# Nanobody design review: a DUF6973 domain-containing protein from Profundicola chukchiensis

Target sequence: MLFLLFSRPHLIPFIAFATLETMHISDKKFDDHSLDTKSNAYKHALWNILIAYHIQLFYRTPQEALNRTKRITDMHEECFKNKPEAEAMDLANNEIGRDIYLKAYEEFNRKPKKKILLQHLSAEQDSFIYLED

Starting nanobody, numbered sequentially like the target: QVQLQESGGGLVQAGGSLRLSCAASGTTVSDNNVGWYRQAPGKERELVAGIYLGSVEVYADSVKSRFTISRDNAKNTVYLQMNSLKPEDTAVYYCAAGELTRVEFRYWGQGTQVTVSS

Predicted complex (target, then binder):
Amino acid sequence: MLFLLFSRPHLIPFIAFATLETMHISDKKFDDHSLDTKSNAYKHALWNILIAYHIQLFYRTPQEALNRTKRITDMHEECFKNKPEAEAMDLANNEIGRDIYLKAYEEFNRKPKKKILLQHLSAEQDSFIYLED
Amino acid sequence: QVQLQESGGGLVQAGGSLRLSCAASGTTVSDNNVGWYRQAPGKERELVAGIYLGSVEVYADSVKSRFTISRDNAKNTVYLQMNSLKPEDTAVYYCAAGELTRVEFRYWGQGTQVTVSS
């Protein structure tokens, strides 16, 4: 994490805010977040959406913002490593979140409103990847 | 009926390379999450490498930078390129495929033996 942001410290406040916002929105949506894999999947997708949303102002294209987002969230998964199956779940749901952001950006041909992104996220919950059942 | 058929296993010297292939029938590789598991005698089956959602690659730490998973959708085939092989890579390797919404795989091959001699 720190190494990735060494040359880009201006991103840190935006990533931190996106992270806190992700936790707040998830806590409001789910009753018991620590034991629910649906809550975990939702958090990972939402986190990528909100990071991309908040850092977009530094990048000309959604692809650039999403590439940066991917590097940040991939580093998090490396630092907090789990078994490969759990890593697969988290990386896949990260990718789903980034895809939601990209599709919404392309639909409107501009940075999407946060409300629209949250509506798309809710509509895509059946596409999340789960480990347990 | 979905079938997965592994090939390319065998005996190889430490430091050598092997390429495993998995031919799928009854489904398409592009419609599935796909991966390779291995099981050494007396050990639990472990995920070696996977491709999720057609693009998200995962590797076990013990094989990172040495193994590469890939697929050829036109040939309906999944590959595992294994380089810099070590004796601890000795195991039966299983090709697996499953639903895009599940980490766990539904379909399994019969397995192919890989033996790495020192």

Every structure and binding outcome described here came from computation rather than experiment.

## G54R

G54R was predicted to make a worse binder than the starting design. Neither glycine nor arginine at this CDR2 position kept a steady contact with the target, so the contacts did not explain the decline. The starting design remained the current lead.

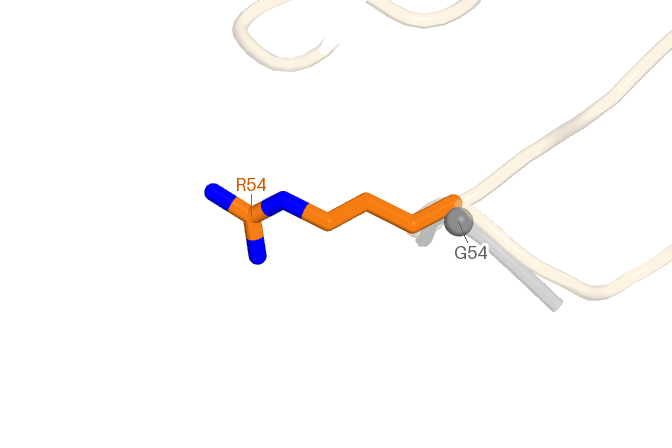
G54R, with the old side chain in gray and the new one in orange; target residues, blue in other close-ups, were too distant to draw. In every panel, a dashed line is a polar contact in that particular model; the discussion ignores those that don't recur across predictions.

## R102N

The R102N variant's predicted affinity for the target decreased sharply. In CDR3, R102 had only grazed target residues I129 through E132, yet with asparagine the nanobody could not be placed reliably. A long, positive side chain may have suited the target's acidic C-terminal end. Arginine was retained.

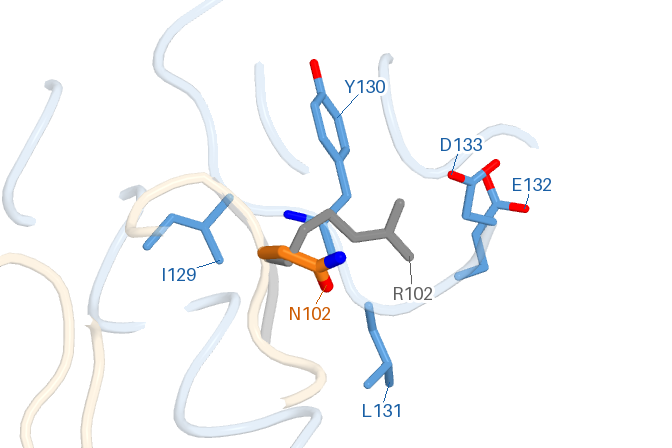
R102N laid onto the earlier design's pose, beside target I129 through D133.

## L100R

Our model estimated that L100R boosted binding. Leucine and arginine at this CDR3 position both merely brushed target I129, so no new contact accounted for the gain. Longer-range attraction to the target's acidic residues was one possibility. This variant became the current lead.

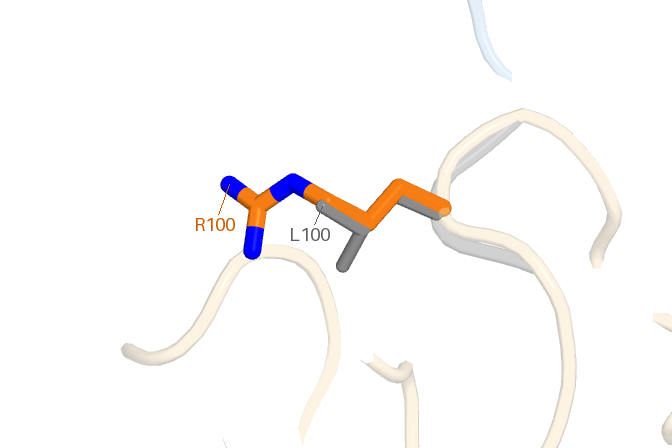
L100R, with no target residue near enough to draw.

## R102Y

In the R102Y variant, the binder's modelled hold on the target was weaker. Arginine had lightly touched target I129 and Y130, whereas tyrosine rested against target E132. That packing apparently did not make up for removing a positive charge near acidic residues, and the replacement was dropped.

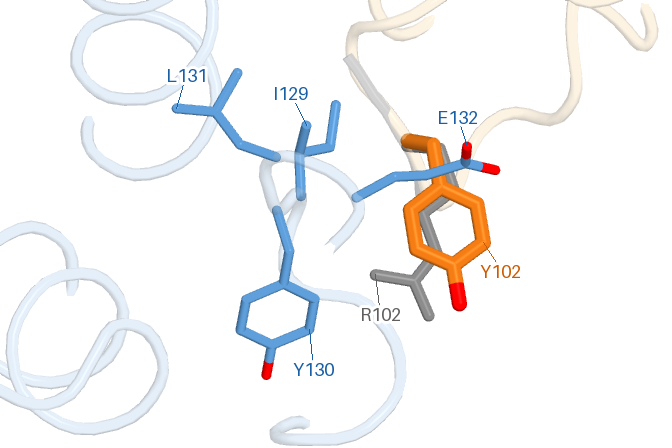
R102Y beside target I129, Y130, L131 and E132.

## T101I

The prediction marked T101I as a worse binder than the current lead. Isoleucine preserved this CDR3 position's backbone hydrogen bond with target Y130 but lost threonine's packing against target S127. The smaller, polar threonine probably fitted that spot better, and it stayed.

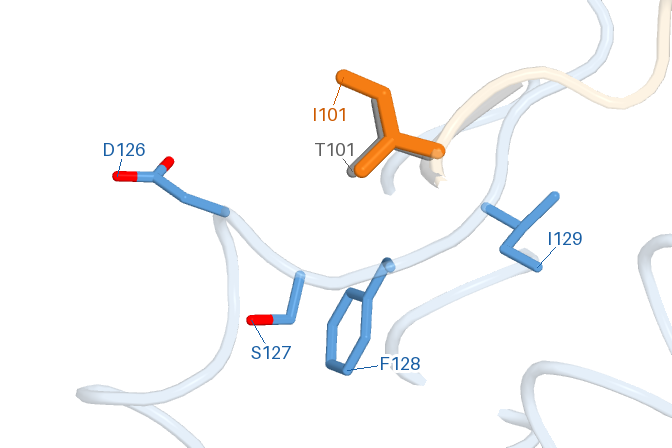
T101I beside target D126, S127, F128 and I129.

## G54R on the L100R background

This time, the G54R variant's predicted affinity for the target increased. Where glycine had made no lasting contact, R54 formed salt bridges with target E95 and D99, and also met E95 through packing and a backbone hydrogen bond. Binder S55 gained two hydrogen bonds to the same glutamate. Elsewhere, binder V58 shifted from target P84 to E87, and binder Y37 lost its hydrogen bond to target E85.

Target E95 and D99 lay one helical turn apart, a spacing that a single arginine can bridge. The replacement had fared worse before L100R, so its benefit appeared to depend on that background, although the contacts did not show why. L100R/G54R became the current lead.

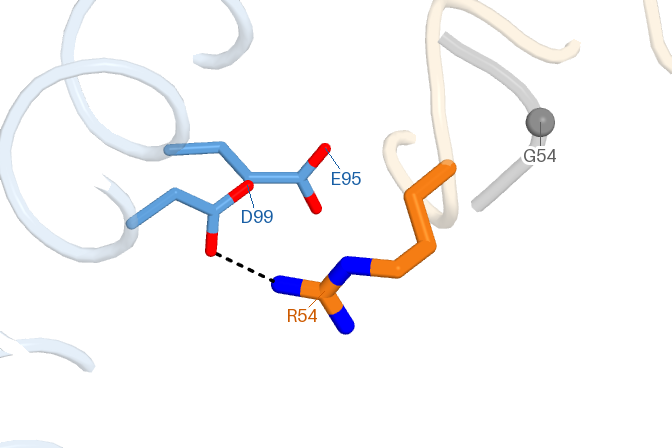
G54R beside target E95 and D99.

## R102Y on the L100R/G54R background

In this R102Y variant, the binder's computed hold on the target was much weaker. Tyrosine kept arginine's packing against target E132 and added target Y130. Over in CDR2, however, R54 and S55 lost their backbone hydrogen bonds to target E95, and R54 stopped packing against it. The CDR3 change seemed to have shifted the wider pose, and it was not kept.

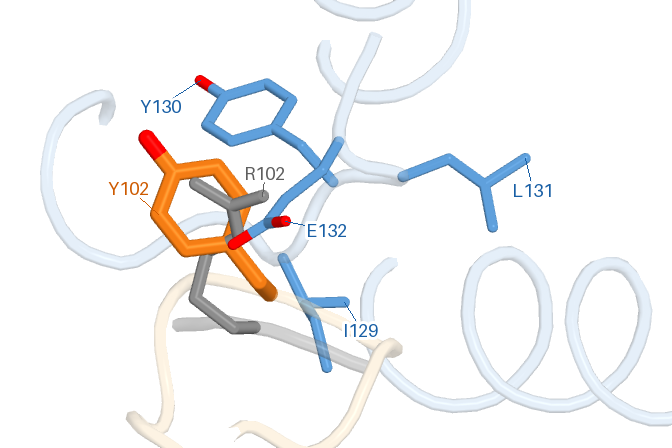
R102Y alongside the target stretch from I129 to E132.

## E104M

By our model's estimate, E104M improved binding. In CDR3, E104 had packed against target L131 and E132 and hydrogen-bonded to the latter's backbone. Methionine instead lay against target E85 and E132 and formed a backbone-to-backbone hydrogen bond with target L131. Binder Y37 regained its bond to target E85, while binder Y52 lost contact with target I129.

Removing a negative charge near two target glutamates probably eased repulsion and let the backbones pair further. L100R/G54R/E104M became the current lead.

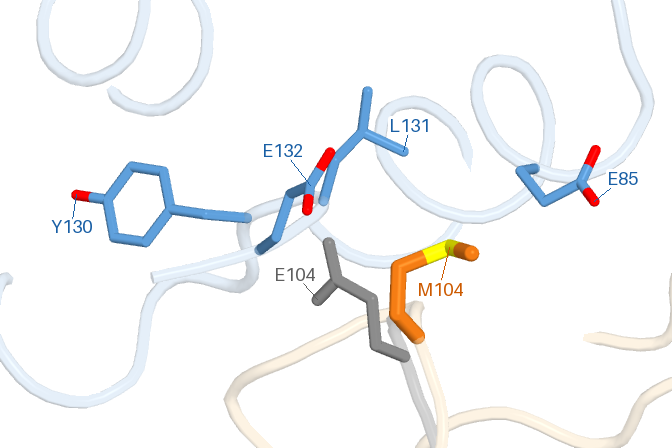
E104M among target E85, Y130, L131 and E132.

## S55G

In the S55G variant, the binder's predicted grip on the target was far weaker. S55 in CDR2 had made two hydrogen bonds to target E95, and with glycine no dependable binding pose emerged. Losing the hydroxyl and loosening the loop could both have contributed. Serine stayed.

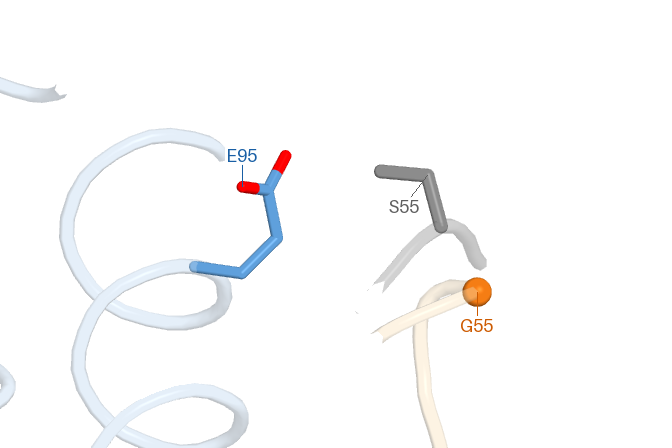
S55G next to target E95.

## V58I

V58I was probably a neutral change, according to the prediction. Valine in CDR2 had rested on target P84 and A88. Isoleucine kept both contacts and reached target E87, while binder R102 gained a hydrogen bond to the backbone of target E132. The site seemed to tolerate the extra carbon without rewarding it, so the current lead kept valine.

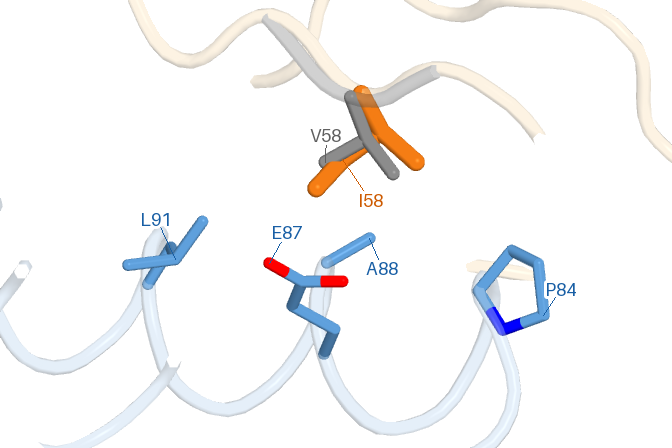
V58I beside target P84, E87, A88 and L91.

## R54L

The R54L variant's computed affinity for the target decreased. Leucine made no steady contact, forfeiting the salt bridges to target E95 and D99, and binder S55 lost both its bonds to target E95. New contacts from binder Y52 and R102 did not compensate. A hydrophobic side chain apparently offered this acidic patch little, and arginine was retained.

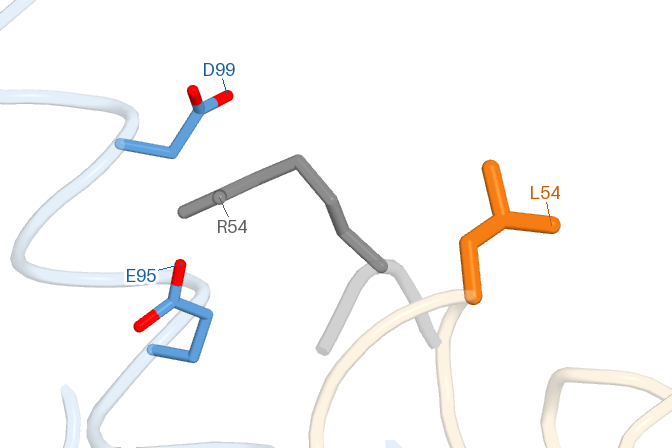
R54L beside target E95 and D99.

## T101G

Our model estimated that T101G greatly diminished binding. Threonine's backbone hydrogen bond with target Y130 disappeared, leaving glycine only skimming target F128 through Y130. Binder L53 gained contact with target I129, but binder R54 and S55 lost their backbone bonds to target E95. Glycine can form the same backbone bonds as threonine, so the likely cause was added flexibility in CDR3. The replacement was discarded.

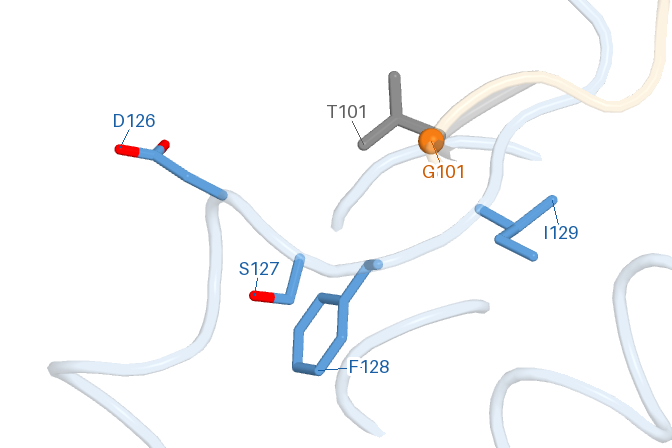
T101G alongside target D126 through I129.

## V58K

In the V58K variant, the binder's modelled hold on the target was much weaker. Lysine kept valine's contacts with target P84 and A88 and gained a salt bridge with target E87, but it brought a positive charge near target K81. Binder L47 also lost contact with target E85, and binder R54 lost its packing and backbone bond with target E95. Repulsion and extra length plausibly outweighed the new salt bridge, and valine stayed.

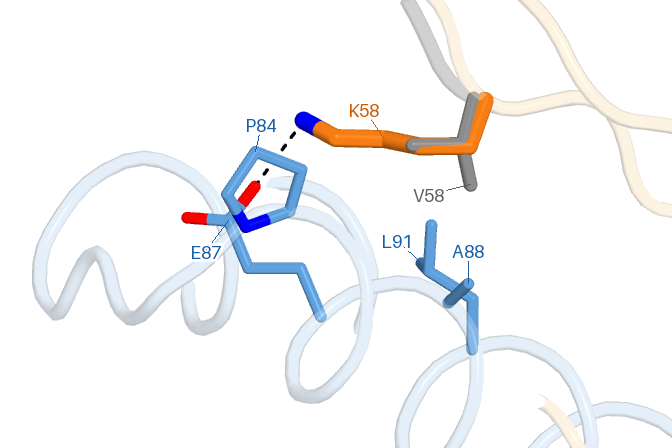
V58K beside target P84, E87, A88 and L91.

## R54W

R54W was predicted to make a far worse binder. Arginine had bridged target E95 and D99, whereas the tryptophan variant yielded no trustworthy pose. Because leucine had also removed the charge at a smaller cost, the bulky ring may have added a steric problem. The current lead was unchanged.

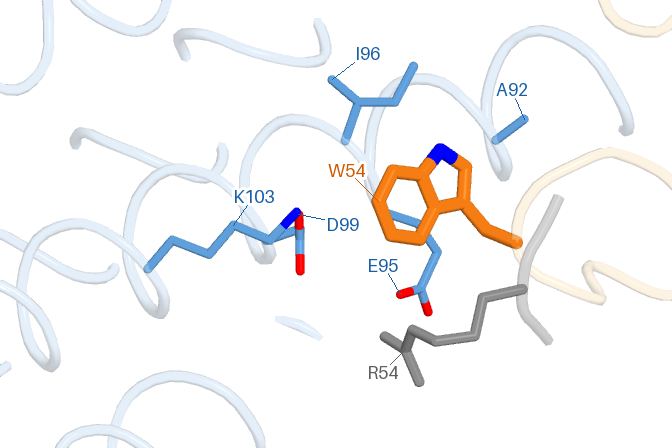
R54W with target A92, E95, I96, D99 and K103.

## V58P

The V58P variant's expected affinity for the target fell steeply. Valine had packed against target P84 and A88, but with proline the complex could not be modelled with confidence. Proline restricts the backbone and lacks an amide hydrogen, so it may have distorted the strand at the end of CDR2. It was not carried forward.

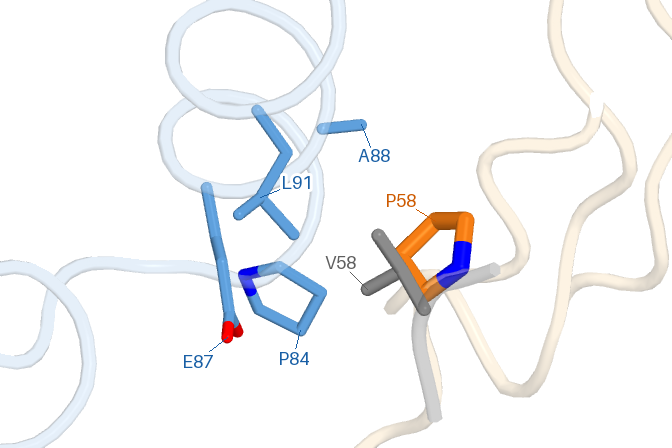
V58P near target P84, E87, A88 and L91.

## L53I

Our model estimated that L53I reduced binding substantially. Leucine in CDR2 had touched target A92 and I96; isoleucine exchanged the I96 contact for one with target E95. Binder R54 and S55 both lost their backbone bonds to that glutamate. Branching closer to the backbone probably disturbed the loop despite the unchanged size, and leucine was kept.

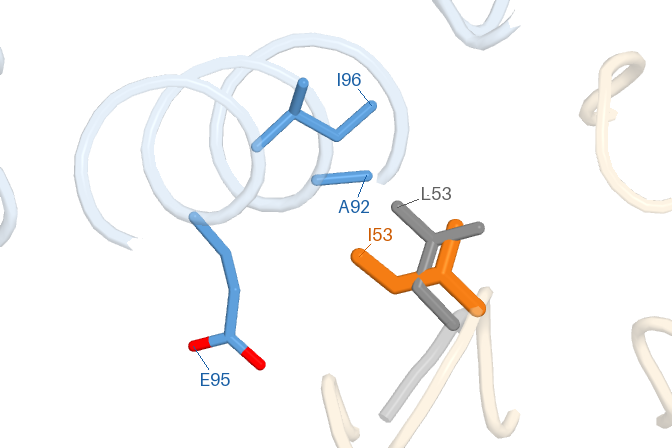
L53I beside target A92, E95 and I96.

## R54G

In the R54G variant, the binder's predicted hold on the target was weaker. Restoring glycine removed this position's contacts with target E95 and D99, along with both bonds from binder S55 to target E95, although binder M104 gained packing against target L131. The reversal suggested that arginine still mattered with M104 present, and R54 stayed.

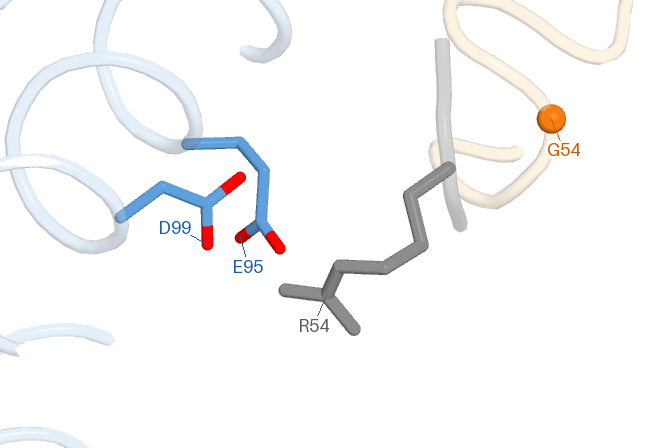
R54G beside target E95 and D99.

## V103L

The prediction marked V103L as a far worse binder. Valine in CDR3 had nestled among target E85, M89, I129 and L131 while pairing its backbone with target Y130. The leucine variant found no reliable pose, suggesting a pocket too snug for a longer side chain. Valine was retained.

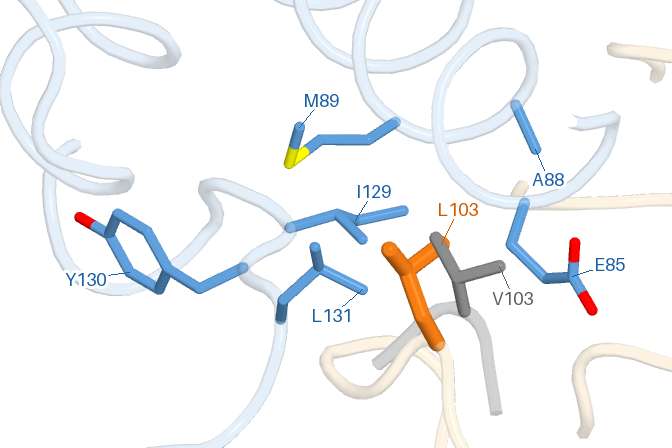
V103L among target E85, A88, M89, I129, Y130 and L131.

## G54R/L100R/E104M

The best design overall carried G54R/L100R/E104M. It was predicted to bind far better than the starting nanobody, and its interface was modelled with confidence.

Final sequence: QVQLQESGGGLVQAGGSLRLSCAASGTTVSDNNVGWYRQAPGKERELVAGIYLRSVEVYADSVKSRFTISRDNAKNTVYLQMNSLKPEDTAVYYCAAGERTRVMFRYWGQGTQVTVSS

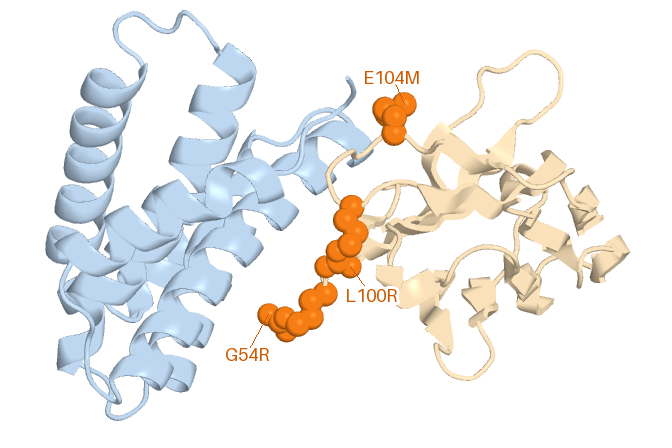
The final complex, with the target in pale blue, the binder in pale orange and the side chains changed by G54R/L100R/E104M as orange spheres.

Along the target's helix, the predictions favored a CDR2 that combined positive charge with well-fitted hydrophobic packing. With R100 present, binder R54 bridged target E95 and D99, supported by hydrogen bonds from binder S55. Leucine at binder position 53 suited target A92 and I96, and valine or isoleucine at 58 suited target P84 and A88. Binder Y37, L47, Y52, V56, D61 and K64 also made contacts but were never varied.

Along the target's C-terminal stretch, the predictions favored a CDR3 that paired backbones with target Y130 and L131. The preferred binder residues were threonine at 101, a compact valine at 103, uncharged methionine at 104, and arginines at 100 and 102, the latter ending in a salt bridge with target D133.

The predictions argued against glycine at binder positions 55 or 101, lysine or proline at 58, giving up the arginines at 54 or 102, and even the conservative L53I and V103L. An added local contact often came with weaker predicted binding, particularly when the replacement also loosened CDR2's hold on target E95.